# Fitting a nanobody to a DUF6883 protein

The surface this nanobody covers, on a DUF6883 domain-containing protein from Cupriavidus, has three main parts: a helical stretch bearing a lysine and followed by a tyrosine, a largely polar loop, and strands with exposed hydrophobic side chains. All structures and binding effects here are computed, not measured.

Target sequence: MTLGGDKSSSVGFDTSNLESKLSGYLLVAAHPQNQTKANWFSQALGFDRSNWRDLASQLRFDPATAVATKTTQYGQTYEQVIPITGANGKTINTTFVFMKDNSGTVRFVTGIPTKK

Starting nanobody: QVQLQESGGGLVQAGGSLRLSCAASGNTSSLKDMGWYRQAPGKEREFVAAILQYDVTEYADSVKGRFTISRDNAKNTVYLQMNSLKPEDTAVYYCASLGPGYWGQGTQVTVSS

Co-folded model of the target and the binder:
């Protein structure tokens, strides 16, 4: 029995893809001059492949504050702004994209470097 | 290993359209997030478009509204539909995996004014 519905975001948030998405994509500079996201997370927050778990532990989906962005054949995408504390001690409000599929399972998709 | 092969480049007049394809072969199970990059003569390689898991897409500001990235997972192929082409779109276009660092050989796109 789940109290609070989607407010219990950790129950609906499937974290099984986080190792591959963070250590294999978001924090990996596949080509140093072309991987803008990985460079931003490293320079702004001090994250890279070696400490991906420190970022992973801060990711959460809160349906009360997440913003629905696009309806697709797979479900609904959301943007969630999370105050992320970096390995360098800085805290930056950072936007993350999640997919809530048609079964209600929420999975991480990507992070969006802060522009402003 | 994974091999990425681009096709569909060529010469086109400004205002025209091209569709690029990127066929992936080999052990493709690691290919979830894919992208297109381009490099014009004398410039650094730059991001063009990405297609992530669940077909979440991202675009460089310079191509938004004109380019559309898509894919067919059954064929392990990613596409870039390029409309309203401009001379500044002239470049070698590369397909890439955004996690593992696999790159294609590139396909030339030339937009004449």
């Amino acid at each position: 029995m789940t109290l609070g519905g989607d407010k219990s975001s950790s129950v609906g948030f499937d974290t099984s893809n986080l190792e591959s998405k963070l250590s294999g994509y978001l924090l990996v500079a596949a080509h140093p001059q072309n991987q803008t996201k990985a460079n931003w997370f490293s320079q702004a927050l001090g994250f890279d492949r070696s400490n991906w778990r420190d970022l992973a532990s801060q990711l959460r989906f809160d349906p009360a504050t997440a913003v629905a962005t696009k309806t697709t054949q797979y479900g609904q995408t959301y943007e969630q702004v999370i105050p992320i504390t970096g390995a360098n001690g800085k805290t930056i409000n950072t936007t993350f994209v999640f997919m809530k599929d048609n079964s209600g399972t929420v999975r991480f998709v990507t992070g969006i470097p802060t522009k402003k | 290993q994974v091999q990425l092969q681009e096709s569909g480049g060529g010469l086109v007049q400004a205002g025209g359209s091209l569709r690029l394809s990127c066929a992936a072969s080999g052990n493709t199970s690691s290919l979830k997030d894919m992208g297109w990059y381009r490099q014009a003569p004398g410039k650094e390689r730059e991001f063009v478009a990405a297609i992530l898991q669940y077909d979440v897409t991202e675009y460089a500001d310079s191509v938004k509204g004109r380019f559309t990235i898509s894919r067919d997972n059954a064929k392990n192929t990613v596409y870039l539909q390029m409309n309203s082409l401009k001379p500044e779109d002239t470049a070698v276009y590369y397909c890439a995996s955004l996690g593992p660092g696999y790159w294609g050989q590139g396909t030339q796109v030339t937009v004449s004014s």

Numbering is sequential along each chain, not an antibody scheme. Every replacement is in the binder, and each design is built on and compared with the best so far, called the reference.

## Design 1

The Lys32Asn/Gly99Asn variant's predicted affinity is roughly maintained, so the starting nanobody remains the reference. In the CDR3 loop, Gly99 only grazes the target, whereas Asn99 hydrogen-bonds to target Ser20 and rests against Gly24 and Tyr25. The binder shifts, however, and loses packing elsewhere on target Tyr25 and His31, which may cancel the gain. Position 32 makes no lasting contact either way.

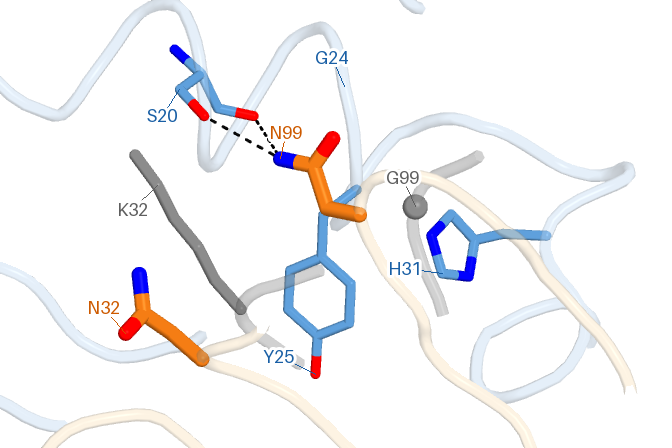
Lys32Asn/Gly99Asn with target Ser20, Gly24, Tyr25 and His31, showing old side chains in gray, new ones in orange and target residues in blue. Only one of the repeated predictions is pictured each time, with dashes for its possible hydrogen bonds; a bond that most other predictions lack is treated as absent in the text.

## Design 2

Predicted binding with Tyr54Asn/Gly99His worsens sharply. Tyr54, in CDR2, normally lies against target Tyr74, Met99, Arg107 and Val109. Asparagine probably cannot cover that patch, and histidine may crowd the space around binder Gly99, but the variant cannot be placed reliably enough to tell.

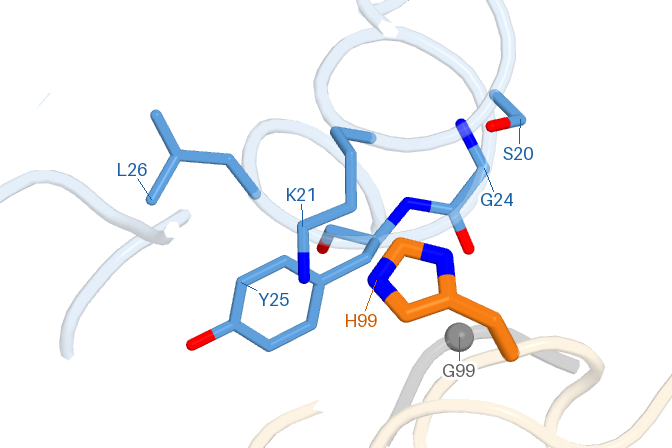
Gly99His overlaid on the reference pose, with target Ser20, Lys21, Gly24 and Tyr25.

## Design 3

When Leu98Arg/Gly99Ile is introduced, the modelled complex is tighter, and this becomes the reference. Arg98 keeps leucine's packing against target Tyr25, adds a hydrogen bond to it, and bonds through its backbone to target His31. Ile99 reaches target Lys21, Gly24 and Tyr25, plausibly filling space that glycine leaves empty. The pose also shifts, bringing binder Tyr37 onto target Gln33. Neither replacement can be credited alone.

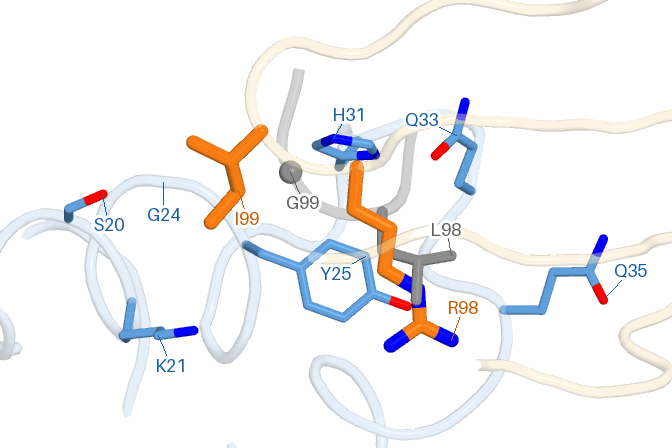
Leu98Arg/Gly99Ile with target Lys21, Gly24, Tyr25, His31 and Gln33.

## Design 4

With Tyr54Ser/Asp55Gln, the computed association seems to deteriorate greatly, and no dependable pose emerges. Both original residues touch target Tyr74. Serine is far too small to span the patch beneath Tyr54, a likely cost, though the longer, uncharged Gln55 may contribute.

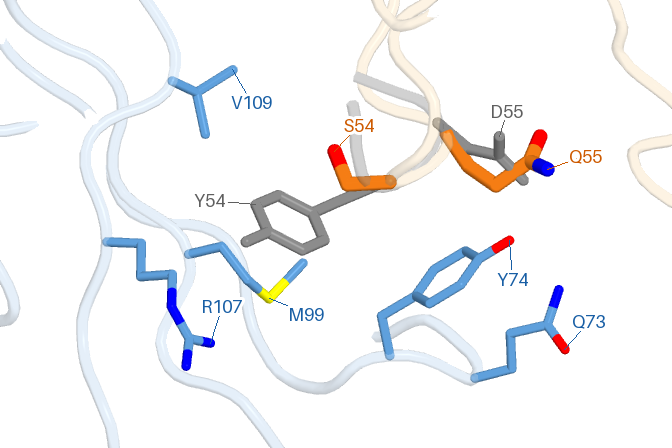
Tyr54Ser/Asp55Gln overlaid on the reference pose, with target Tyr74, Met99, Arg107 and Val109.

## Design 5

The Gln53Glu/Arg98Pro variant's predicted binding underperforms the reference. Glu53 turns a hydrogen bond with target Lys21 into a salt bridge. Pro98 sits against target Tyr25 and His31 but loses arginine's hydrogen bonds to both. Proline has no hydrogen-bond donor and constrains the loop, which may outweigh the new charge pair.

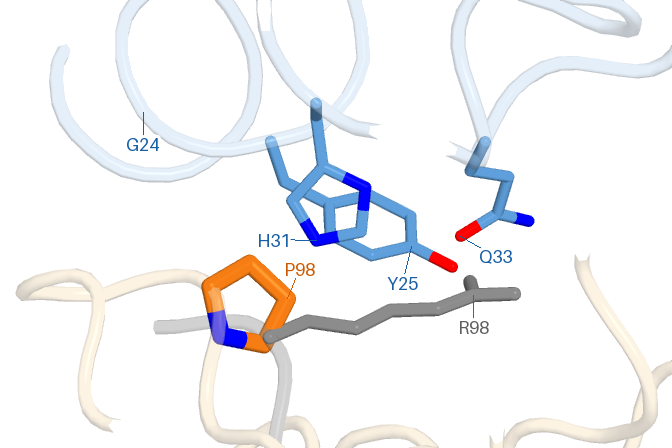
Arg98Pro with target Gly24, Tyr25, His31 and Gln33.

## Design 6

Calculations indicate that Tyr54Thr/Ser97Gly strongly disfavors complex formation, leaving the binder's position uncertain. Threonine lacks the broad ring that covers target Met99 and its neighbors. Ser97 bonds to target Gln33 through its backbone, which glycine could also do, although the added flexibility might unsettle CDR3.

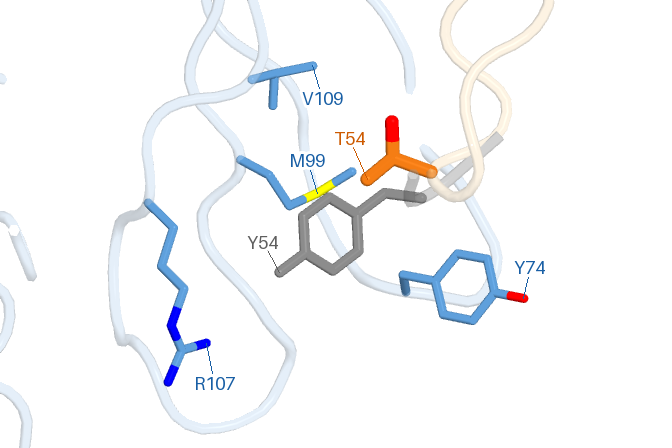
Tyr54Thr with target Tyr74, Met99, Arg107 and Val109.

## Design 7

The Tyr54Phe/Tyr102Phe variant's predicted affinity decreases steeply. Phe54 touches the same four target residues as tyrosine, while Phe102 loses the backbone hydrogen bond to target Gln33. The binder shifts, and its Ala96 and Ser97 also let go of Gln33. That release may explain the drop, but the contacts do not reveal which missing hydroxyl is responsible.

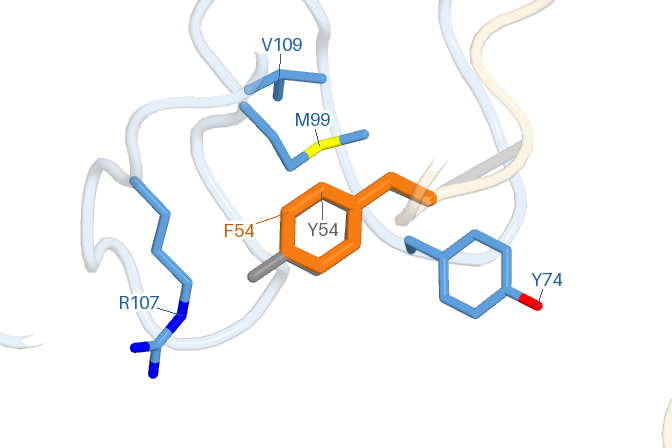
Tyr54Phe with target Tyr74, Met99, Arg107 and Val109.

## Design 8

Modelled binding with Gly101Phe/Tyr102His worsens. Phe101 lies against target His31, Pro32 and Gln33, a loop that glycine hardly reaches, and His102 preserves the backbone bond to Gln33. These contacts do not explain the decline, a reminder that touching more of the target need not help.

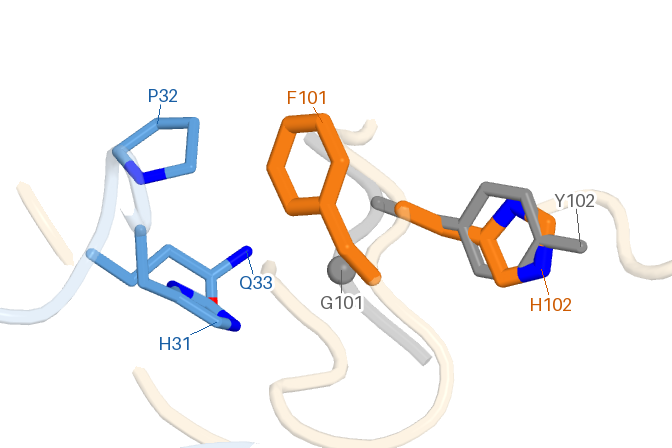
Gly101Phe/Tyr102His with target His31, Pro32 and Gln33.

## Design 9

When Asp55Asn/Val56Ile is introduced, the predicted complex is much weaker and has no trustworthy arrangement. In the reference, Asp55 meets target Tyr74, and Val56 sits on target Val97 and Val109. Both changes look mild, but the lost charge may matter, or the strands may leave no room for isoleucine's extra carbon.

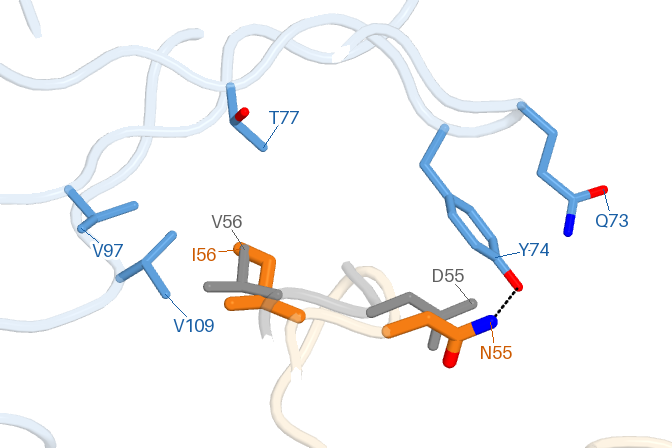
Asp55Asn/Val56Ile with target Tyr74, Thr77, Val97 and Val109.

## Design 10

With Tyr54Gly/Glu58Asp, the modelled association seems to deteriorate severely. Glycine removes the ring that lies on the target's strands, and aspartate may be too short to keep Glu58's salt bridge with target Lys37. Without a reliable pose, both explanations remain inferences.

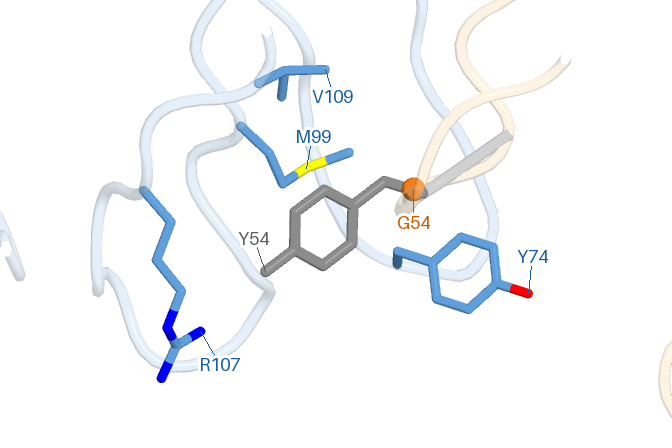
Tyr54Gly overlaid on the reference pose, with target Tyr74, Met99, Arg107 and Val109.

## Design 11

The Arg98Leu/Ile99Asn variant's computed binding falls short of the reference. Leu98 keeps the backbone bond to target His31 but cannot hydrogen-bond to Tyr25 through its side chain. Asn99 gains bonds to target Ser20 while giving up packing against Lys21 and Tyr25. The new polar contacts apparently do not repay those losses.

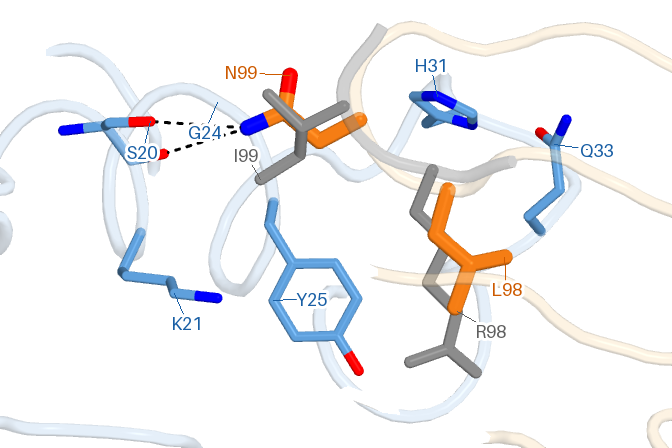
Arg98Leu/Ile99Asn with target Ser20, Lys21, Tyr25 and His31.

## Design 12

Calculations indicate that Asp33Tyr/Leu52Val heavily disfavors complex formation, and they yield no convincing pose. Tyrosine puts a bulky neutral ring where CDR1's Asp33 forms a salt bridge with target Lys21. Valine shortens the side chain that reaches target Val109 and Thr110. Either could be costly.

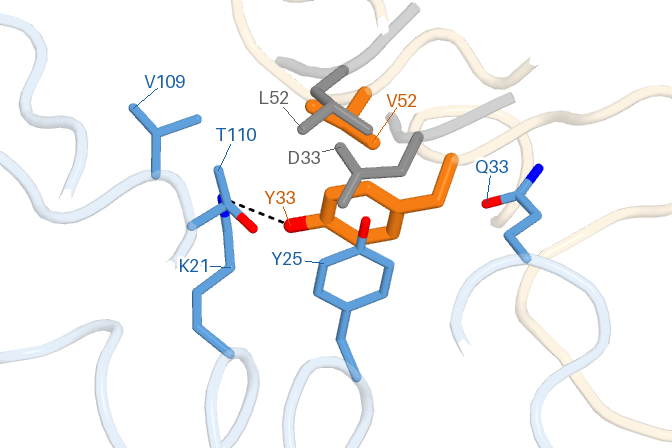
Asp33Tyr/Leu52Val with target Lys21, Tyr25, Val109 and Thr110.

## Design 13

The Gln53Glu/Gly101Leu variant's predicted affinity increases, making it the new reference. Glu53 trades glutamine's hydrogen bond for a salt bridge, giving target Lys21 a second acidic partner alongside binder Asp33. Leu101 settles against target Pro32 and Gln33, where glycine offers almost nothing. Both could help, and the result suggests that proline is the liability in design 5.

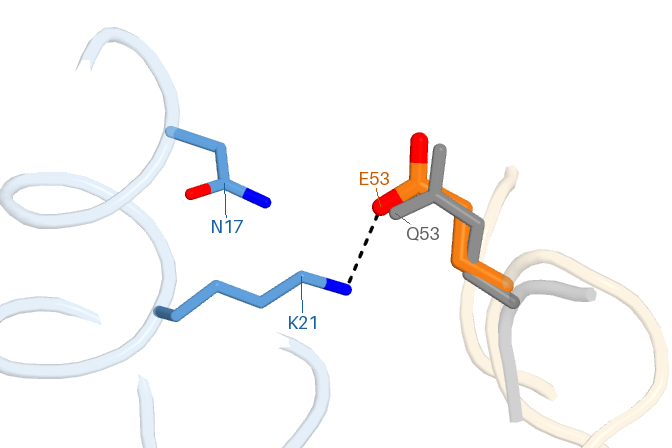
Gln53Glu with target Asn17 and Lys21.

## Design 14

Predicted binding with Arg98Leu/Ile99Asn worsens on this reference too. Asn99 again bonds to target Ser20, and this time retains the packing on Gly24 and Tyr25, but Leu98 loses the backbone bond to target His31. The binder also shifts, so that its framework residues Tyr37, Arg45 and Phe47 lose contacts with target Gln35. A looser hold on that loop is a plausible cause.

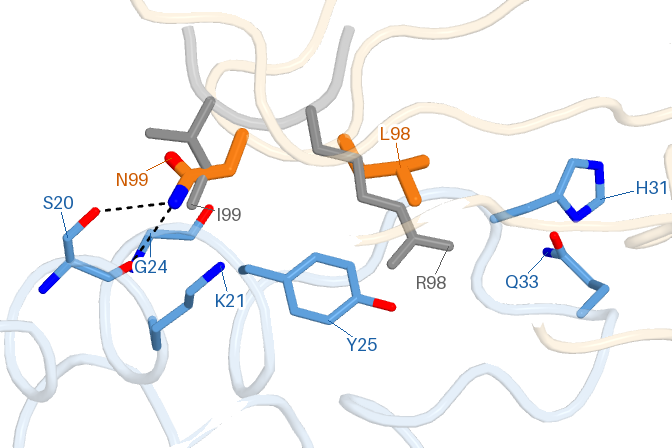
Arg98Leu/Ile99Asn with target Ser20, Gly24, Tyr25 and His31.

## Design 15

When Ala96Phe/Arg98Val is introduced, the computed complex is far weaker. Ala96 tucks against target Gln33, whereas Phe96 finds no stable partner, perhaps because it is too large. Val98 still touches target Tyr25 but drops the backbone bond to His31. Framework hydrogen bonds to target Gln33 and Gln35 also disappear.

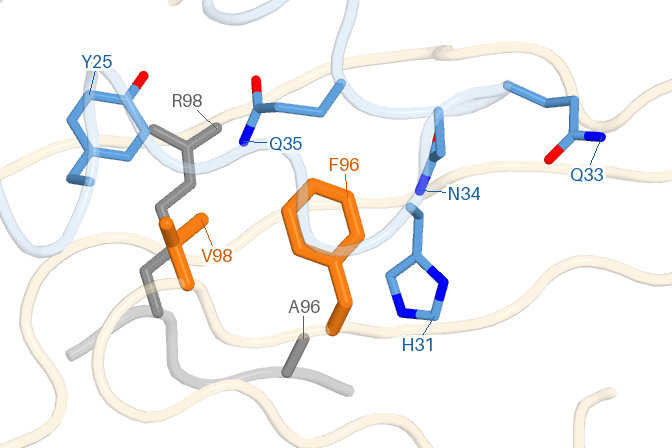
Ala96Phe/Arg98Val with target Tyr25, His31, Gln33 and Gln35.

## Design 16

With Asp33Leu/Ile99Thr, the predicted association seems to deteriorate drastically, and the binder cannot be placed with confidence. Leucine cannot pair with the charge of target Lys21, and threonine offers target Gly24 and Tyr25 less hydrophobic surface than isoleucine. As in design 12, the lost acid is a suspect, though it is never tested alone.

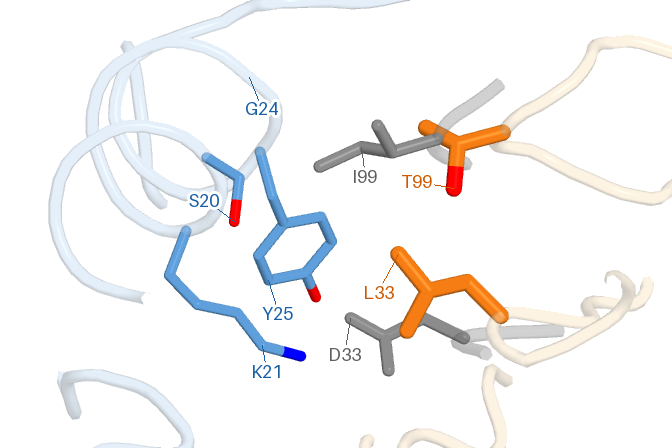
Asp33Leu/Ile99Thr with target Ser20, Lys21, Gly24 and Tyr25.

## What this target wants

The best overall is design 13, which carries Gln53Glu/Leu98Arg/Gly99Ile/Gly101Leu. It is predicted to bind far better than the starting nanobody, and its interface is modelled with moderate confidence.

Final nanobody: QVQLQESGGGLVQAGGSLRLSCAASGNTSSLKDMGWYRQAPGKEREFVAAILEYDVTEYADSVKGRFTISRDNAKNTVYLQMNSLKPEDTAVYYCASRIPLYWGQGTQVTVSS

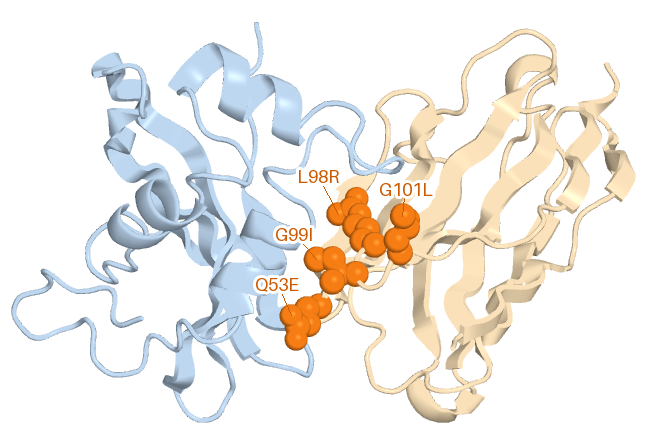
The final complex, with the target in pale blue, the binder in pale orange and side chains that differ from the start as orange spheres.

Because the replacements come in pairs, preferences at single positions are inferences. Around the target's helix, the predictions favor acids at binder positions 33 and 53 to meet Lys21, with arginine at 98 and hydrophobic isoleucine at 99 against target Tyr25. On the strands, they favor keeping binder Tyr54, flanked by Leu52, Asp55 and Val56, while binder Glu58 reaches target Lys37.

Along the target loop from His31 to Gln35, they favor a small residue at binder position 96, leucine at 101 and tyrosine at 102, with the backbone hydrogen bonds from CDR3 and the framework intact.

The predictions argue against shrinking binder Tyr54, removing the charge of Asp33, replacing Arg98 or adding phenylalanine at 96 or 101. Even conservative swaps deserve caution, especially when the model shows the binder losing its hold on the target's polar loop.